The nanobody covered a patch of a BolA-like protein from Nitrospirota made up of a helix, the loop leading into it and the edge of a neighboring strand.

Target sequence: MKSSVVQIAFGFPYALFSRKMITAEAVTAFIRQVFPDAAVTVIDKTGTQDHLIVRVTSGGFLGKNLLDRHRMVYQALAAPMKDGRIHALEITAKTPEEVNT

Starting nanobody: QLQLQESGPGLVKPSETLSLTCTVSGGYSLSSDDFWGWIRQPPGKGLEWIGHIFKGAVTLYNPSLENRVTISVDTSKNQFSLKLSSVTAADTAVYYCARLTGGGGGGVVDAIDYRGQGTLVTVSS

In silico complex, binder last:
């Protein structure tokens, strides 16, 4: 049996047939490891799933200035940034109170 | 020593795109842990933060401008840029590029660590 048939039996392996990219679900999971209460919106800016707009709403930003919020979101996504699954990232980081104003 | 130099046209017509470039020199990298940003000062008014980029790839914009602003980086030239679309006379200001740190009190403008000399951009017919 060829190795490609074994790979079919376990599903389609991303390393053989996909470029570096990330799903909205995976981005959300990374964010929620740091901000369990987060509401997360992920927009694929270019259609390539590696240039993203990520909007995060969390009570964890209360009392944090914008630079600290920027660092906190970057740190949550550092692994996919370092391994190339995210090439460019535009963020918004707000508390729930700030979203309705 | 850190040096920041703004460049670009000083006159932009209404409805067009304002485009500026900041060249970073003195041994500093745009991929560092610093924030690299744009601020502006309209005549007779205070400083307004426009936006910044972190790690050469992560941007955050002033919500009042976010629909019209793009900040991008060219790491090969150690440059970052500002594009502000659909300009009006209200966009006339001195524009500065800057390094920002997280120690300036409550506001982003208070976090300016170092800035360029600034360049006046006039929006006029």
């Amino acid at each position: 049996m060829k190795s490609s048939v074994v790979q079919i039996a376990f599903g389609f392996p991303y390393a053989l047939f996909s470029r570096k990219m990330i799903t909205a679900e995976a981005v959300t999971a990374f964010i929620r490891q740091v901000f369990p209460d987060a509401a997360v919106t992920v927009i694929d800016k270019t259609g390539t799933q590696d240039h993203l707009i990520v909007r995060v709403t969390s009570g964890g930003f209360l009392g944090k200035n914008l630079l600290d919020r920027h660092r906190m979101v970057y740190q949550a996504l550092a692994a996919p940034m370092k391994d190339g699954r995210i090439h460019a990232l535009e963020i918004t980081a707000k508390t729930p109170e700030e979203v309705n104003t | 020593q850190l040096q920041l130099q703004e460049s670009g046209p000083g006159l932009v017509k209404p409805s067009e795109t304002l485009s500026l470039t900041c060249t970073v020199s003195g041994g500093y990298s745009l991929s560092s842990d610093d924030f690299w940003g744009w601020i502006r000062q309209p005549p007779g008014k205070g400083l307004e933060w426009i936006g910044h980029i972190f790690k050469g790839a992560v941007t955050l914009y002033n919500p009042s401008l976010e629909n019209r602003v793009t900040i991008s980086v060219d790491t090969s030239k150690n440059q970052f840029s500002l594009k502000l679309s659909s300009v009006t006379a209200a966009d006339t200001a001195v524009y500065y590029c800057a390094r920002l740190t997280g120690g300036g009190g409550g506001g982003v403008v208070d976090a300016i660590d170092y800035r360029g000399q600034g360049t006046l951009v006039t929006v006029s017919s």

Residues are numbered sequentially along each chain, not by an antibody scheme. Every structure and outcome described here came from computation, and none was measured. Each step made replacements in the binder, starting from the running best, and was ranked against that design.

## Step 1: His52Trp + Val58Tyr + Ala111Leu

Binder His52 lay against target Leu67 and hydrogen-bonded to His70. Binder Val58 nestled among target His70, Tyr74, Leu89 and Ile91, while Ala111 grazed target Leu67. The variant ranked far worse, and the starting design was retained. No reliable binding pose emerged, possibly because two large rings could not fit where CDR2 met the target closely.

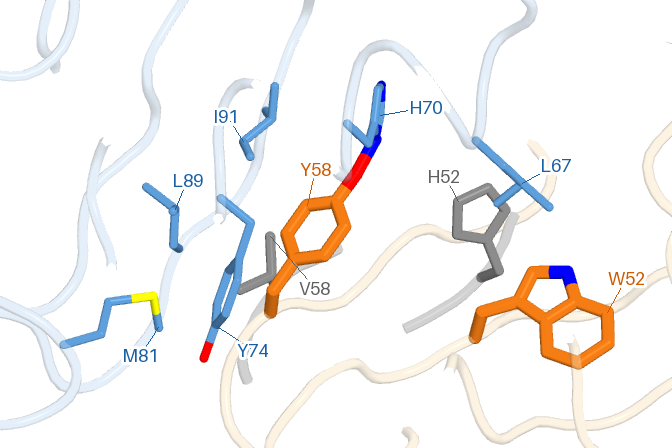
Val58Tyr and His52Trp (old side chains gray, new ones orange) with target Leu67, His70, Tyr74, Met81, Leu89 and Ile91 (blue). Dashes in these pictures mark polar contacts in a single prediction; only those that persist from model to model count as bonds in the text.

## Step 2: Ala57Thr + Leu60Phe + Gly106Met

In CDR2, Ala57 paired backbone to backbone with target Leu89, and Leu60 touched target Leu66 and Ile91. Gly106 in CDR3 had no lasting contact. This combination ranked better and became the running best.

Thr57 kept the backbone bond and reached target Ala88, Phe60 rested on target His70 and Ile91, and Met106 lay along target Lys64 and Asn65. The added packing plausibly outweighed losses elsewhere in CDR2, though no single replacement could be credited.

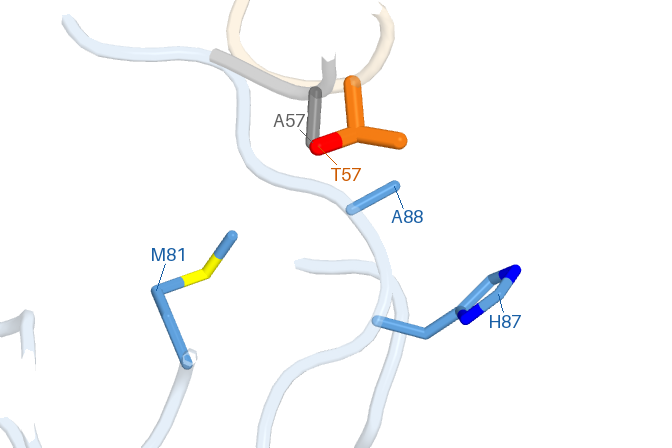
Ala57Thr with target Met81, His87 and Ala88.

## Step 3: Val108Ile + Ala111Leu

These CDR3 residues sat at the start of the target helix, Val108 against its Leu66 and Ala111 against its Leu67. The pair ranked better and was carried forward. Leu111 spanned target Asn65 and Leu67, whereas Ile108 only brushed target Leu66. Larger aliphatic side chains may have shielded this greasy patch from water more fully.

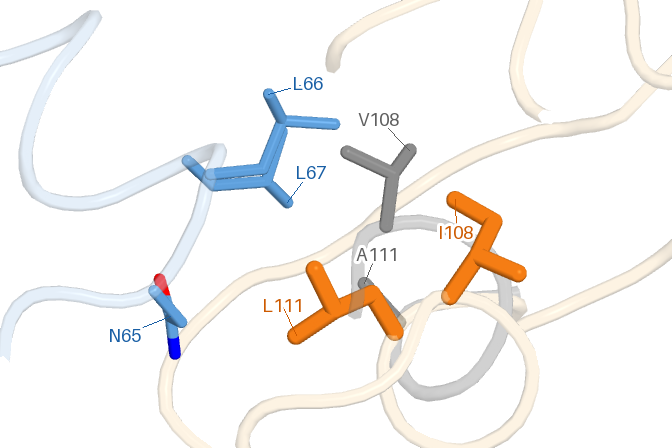
Ala111Leu and Val108Ile beside target Asn65, Leu66 and Leu67.

## Step 4: Lys55Asn + Gly104Ser + Gly105Asn

Binder Lys55 leaned on target Tyr74. In CDR3, Gly104 skimmed target Asn65, to which the Gly105 backbone hydrogen-bonded. The result ranked far worse and was dropped. Both CDR3 contacts persisted, but Asn55 hydrogen-bonded to the tyrosine instead of lying against it. An exposed hydrogen bond competes with water and may have been a poor trade, although the glycine replacements could also have mattered.

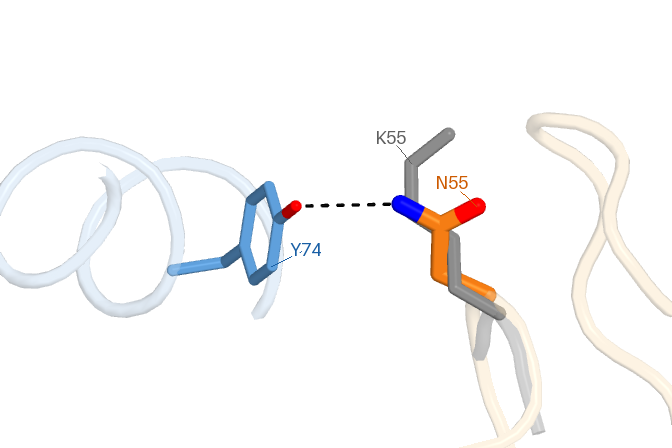
Lys55Asn next to target Tyr74.

## Step 5: Gly104Ser + Ile112Val

Binder Gly104 had only a glancing contact with target Asn65, and Ile112 had no consistent partner. The ranking was essentially unchanged, so the running best stood. Ser104 and Val112 were just as peripheral, suggesting that these positions tolerated modest changes.

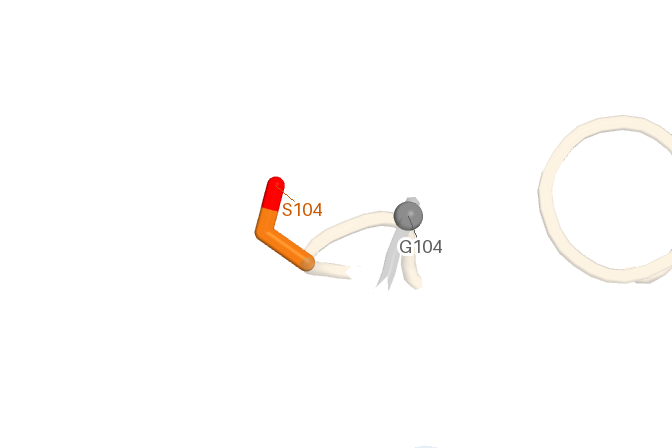
Gly104Ser, with no target residue near enough to draw.

## Step 6: Phe54Leu + Gly104Ser

Phe54 in CDR2 rested against target Tyr74, and Gly104 still grazed target Asn65. Ranking better, this design took over as the running best. Leu54 and Ser104 preserved those contacts, and the backbone of binder Asp33 gained a hydrogen bond to target Arg71. Since Gly104Ser had been part of a neutral pair in step 5, leucine was the likelier contributor, perhaps because its smaller side chain let CDR1 settle against the helix.

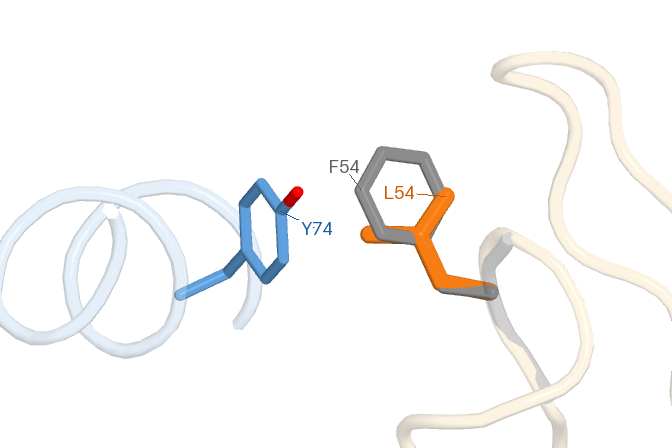
Phe54Leu beside target Tyr74.

## Step 7: Lys55Asn + Gly105Asn

Binder Lys55 lay on target Tyr74, and the Gly105 backbone bonded to target Asn65. The variant ranked far worse and was set aside. Asn55 again swapped packing for a hydrogen bond, Asn105 hardly reached target Asn65, and binder Tyr61 lost its backbone bond to target Ile91. The result echoed step 4 but could not separate the effects of the two asparagines.

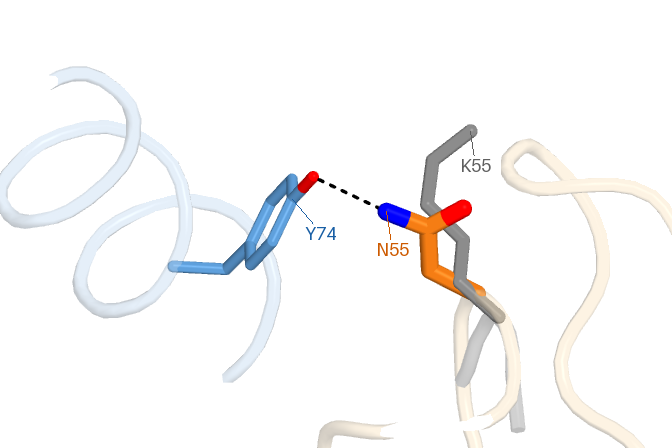
Lys55Asn with target Tyr74.

## Step 8: Phe35Met + Thr59Lys + Phe60Leu

Phe35 in CDR1 covered target Leu67, His70 and Arg71. Binder Thr59 paired with the backbone of target Leu89 and Ile91, its hydroxyl adding a bond to the former, and Phe60 touched target His70 and Ile91. This set ranked far worse and was not kept.

The binder could not be placed with confidence. Leucine at position 60 had been compatible with the starting pose, so suspicion fell more on losing the Phe35 ring or the strand-favoring threonine.

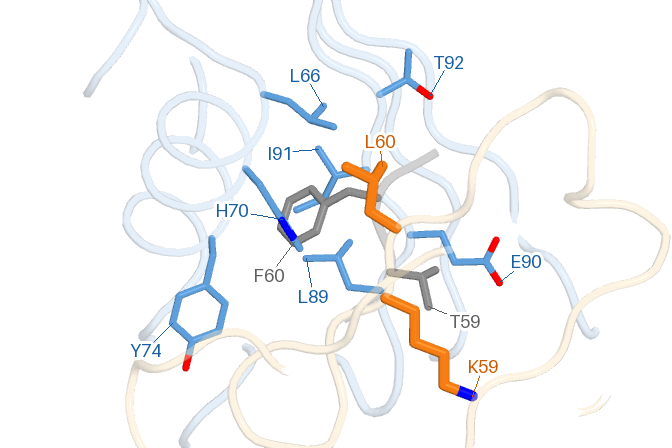
Phe60Leu and Thr59Lys with target Leu66, His70, Tyr74, Leu89, Glu90, Ile91 and Thr92.

## Step 9: Phe35Tyr + Phe60Asn

Both binder rings met target His70, with Phe35 also on target Leu67 and Arg71, and Phe60 on target Ile91. The design ranked far worse, leaving the running best in place. With no dependable pose, the cause remained open: the tyrosine hydroxyl may have lacked room, or the small, polar asparagine may have left a nonpolar surface uncovered.

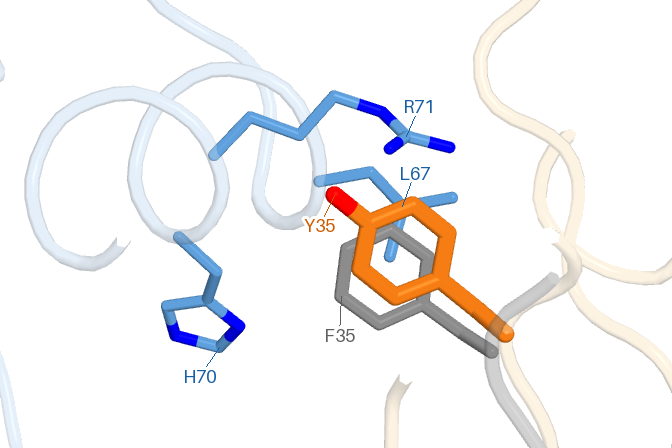
Phe35Tyr, laid onto the earlier design's pose, with target Leu67, His70 and Arg71.

## Step 10: Leu54Val + Thr101Ile + Gly103Ile

Binder Leu54 contacted target Tyr74, Thr101 brushed target Leu67, and the Gly103 backbone bonded to target Asn65. Together the replacements ranked far worse and were discarded. Local contacts largely survived, but binder Asp33 and Tyr61 lost their backbone bonds to target Arg71 and Ile91, respectively. The new side chains, all branched near the backbone, may have shifted how the loops sat.

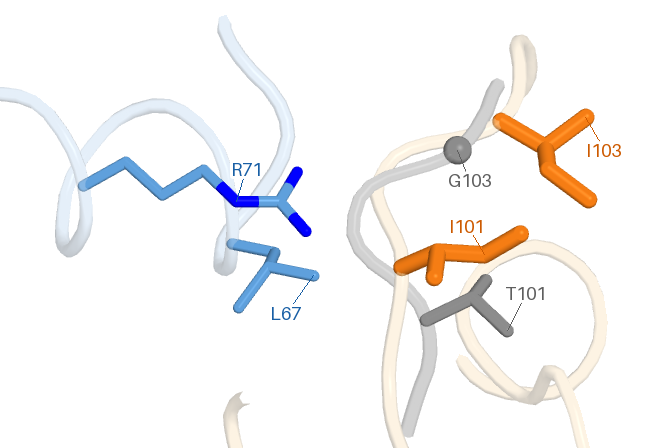
Gly103Ile and Thr101Ile near target Leu67 and Arg71.

## Step 11: Lys55Trp + Tyr61Phe

Binder Lys55 touched target Tyr74, while Tyr61 lay against target Glu90 and shared a backbone bond with Ile91. This pair ranked far worse and went no further. Trp55 reached target Tyr74 and Met81, but binder Val58 lost contact with that tyrosine. Phe61 stayed on target Glu90 without the backbone bond, and binder Asp33 let go of target Arg71. The bulky indole may have gained its contacts at its neighbors' expense.

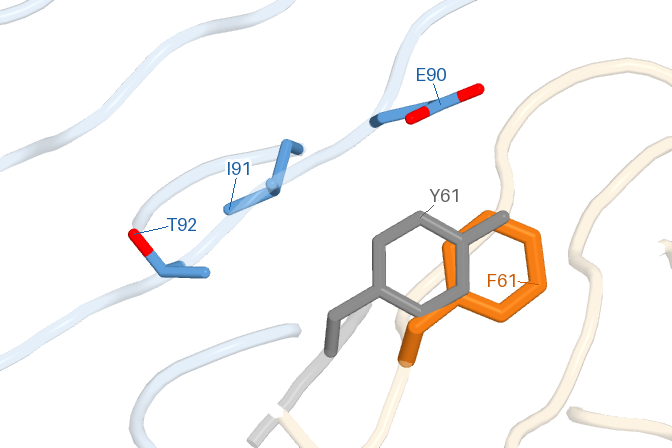
Tyr61Phe alongside target Glu90, Ile91 and Thr92.

## Step 12: Thr57Ala + Met106Ser

Binder Thr57 was backbone-paired with target Leu89, and Met106 stretched across target Gly63, Lys64 and Asn65. The variant ranked worse, so both residues stayed. Ala57 maintained the pairing, but Ser106 merely grazed target Asn65. Lost coverage of the loop seemed the simplest explanation, though the bond from binder Asp33 to target Arg71 also disappeared.

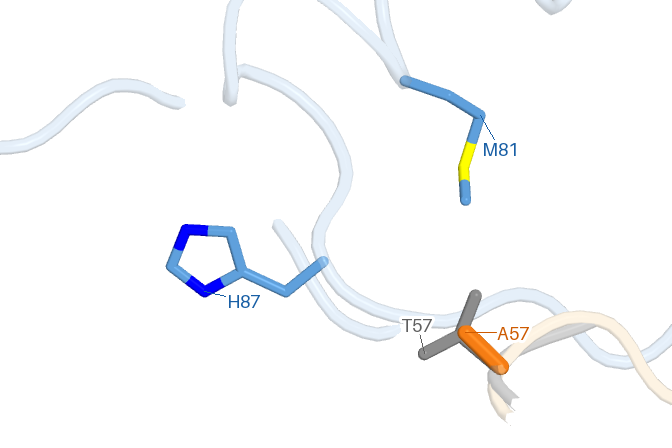
Thr57Ala with target Met81 and His87.

## Step 13: Lys55Met + Thr101Met

Binder Lys55 sat against target Tyr74, and Thr101 lightly touched target Leu67. The double methionine design ranked worse and was not adopted. Both new residues reproduced the old contacts, which therefore did not explain the result. Farther away, losses included the backbone bond from binder Tyr61 to target Ile91 and the contact of binder Leu111 with target Leu66.

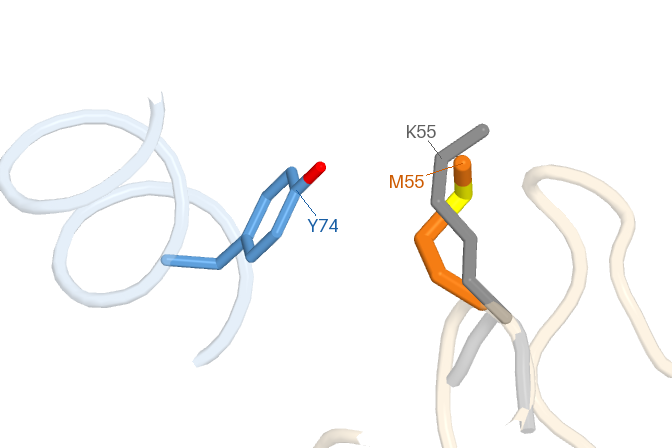
Lys55Met next to target Tyr74.

## Step 14: Asp33Tyr + Val58Gln

The backbone of binder Asp33 bonded to target Arg71, and Val58 was tucked among target Tyr74, Met81 and Leu89. This variant ranked far worse and was rejected. It yielded no trustworthy pose. As in step 1, a compact nonpolar residue at position 58 had given way to a larger, more polar one, a plausible mismatch. Removing a negative charge near the target arginine might also have hurt.

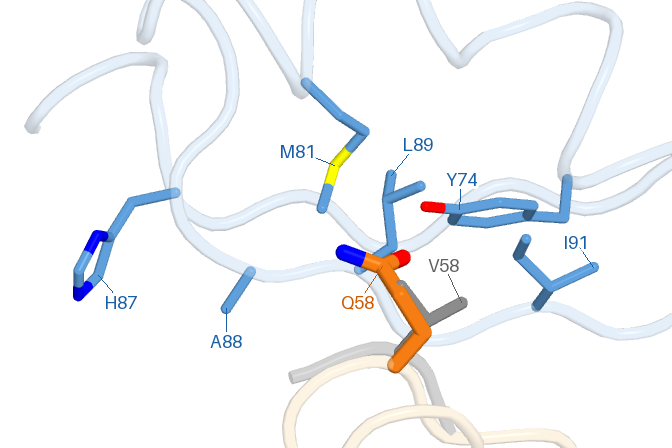
Val58Gln, laid onto the earlier design's pose, with target Tyr74, Met81, His87, Ala88, Leu89 and Ile91.

## Step 15: Gly105Asn + Gly107Asp

In CDR3, Gly105 bonded through its backbone to target Asn65, while Gly107 had no regular contact. The pair ranked better, giving a new running best. Asn105 kept the bond, and Asp107 found no stable partner. Binder Val58 and Ile108 gained packing against target Ile91 and Leu66, respectively, while other contacts lapsed, including the backbone bond of binder Tyr61.

Replacing two glycines may have steadied the loop. The result also pointed to Lys55Asn as the likelier liability in steps 4 and 7.

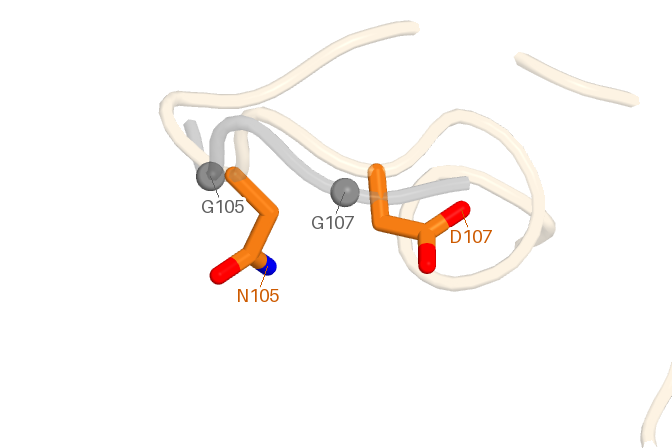
Gly105Asn and Gly107Asp, with no target residue close enough to show.

## Step 16: His52Val + Leu111Thr

Binder His52 hydrogen-bonded to target His70, and Leu111 covered target Asn65 and Leu67. The design ranked far worse, and the running best held. Val52 and Thr111 each touched only target Leu67. Target His70 lost the hydrogen bond along with its contacts to binder Phe35 and Trp49, suggesting that His52 had helped organize that aromatic cluster, though the smaller Thr111 may have shared the blame.

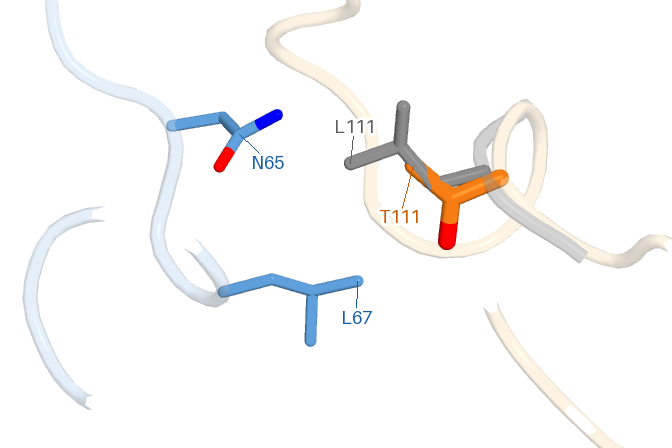
Leu111Thr beside target Asn65 and Leu67.

## The final design

The best design overall came from step 15 and ranked far better than the start, with a confidently predicted interface. It carried Phe54Leu + Ala57Thr + Leu60Phe + Gly104Ser + Gly105Asn + Gly106Met + Gly107Asp + Val108Ile + Ala111Leu.

Final nanobody: QLQLQESGPGLVKPSETLSLTCTVSGGYSLSSDDFWGWIRQPPGKGLEWIGHILKGTVTFYNPSLENRVTISVDTSKNQFSLKLSSVTAADTAVYYCARLTGGSNMDIVDLIDYRGQGTLVTVSS

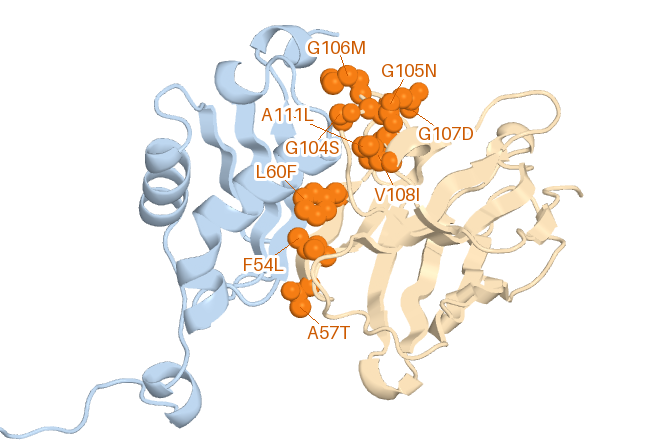
The whole final complex, with the target pale blue, the binder pale orange and side chains that differ from the start as orange spheres.

## What this target wants from a binder

The predictions favored a CDR2 that paired with the target strand at Leu89 and Ile91 through binder Thr57 and Thr59, with compact, nonpolar Val58 between them. Around target His70, they favored aromatic binder residues at 35, 49 and 60 and a hydrogen-bonding histidine at 52. Target Tyr74 was best served by binder Leu54 and Lys55. In CDR3, the preferred design had a long methionine at 106 over the target loop, aliphatic residues at 108 and 111 over target Leu66 and Leu67, and backbone bonds from 103 and 105 to target Asn65.

Because replacements came in groups, the warnings are inferences. The predictions argued against bulkier or polar residues at binder position 58, replacing Phe35, His52 or Lys55, shrinking the side chains at 60, 106 or 111, and introducing several β-branched replacements together at 54, 101 and 103.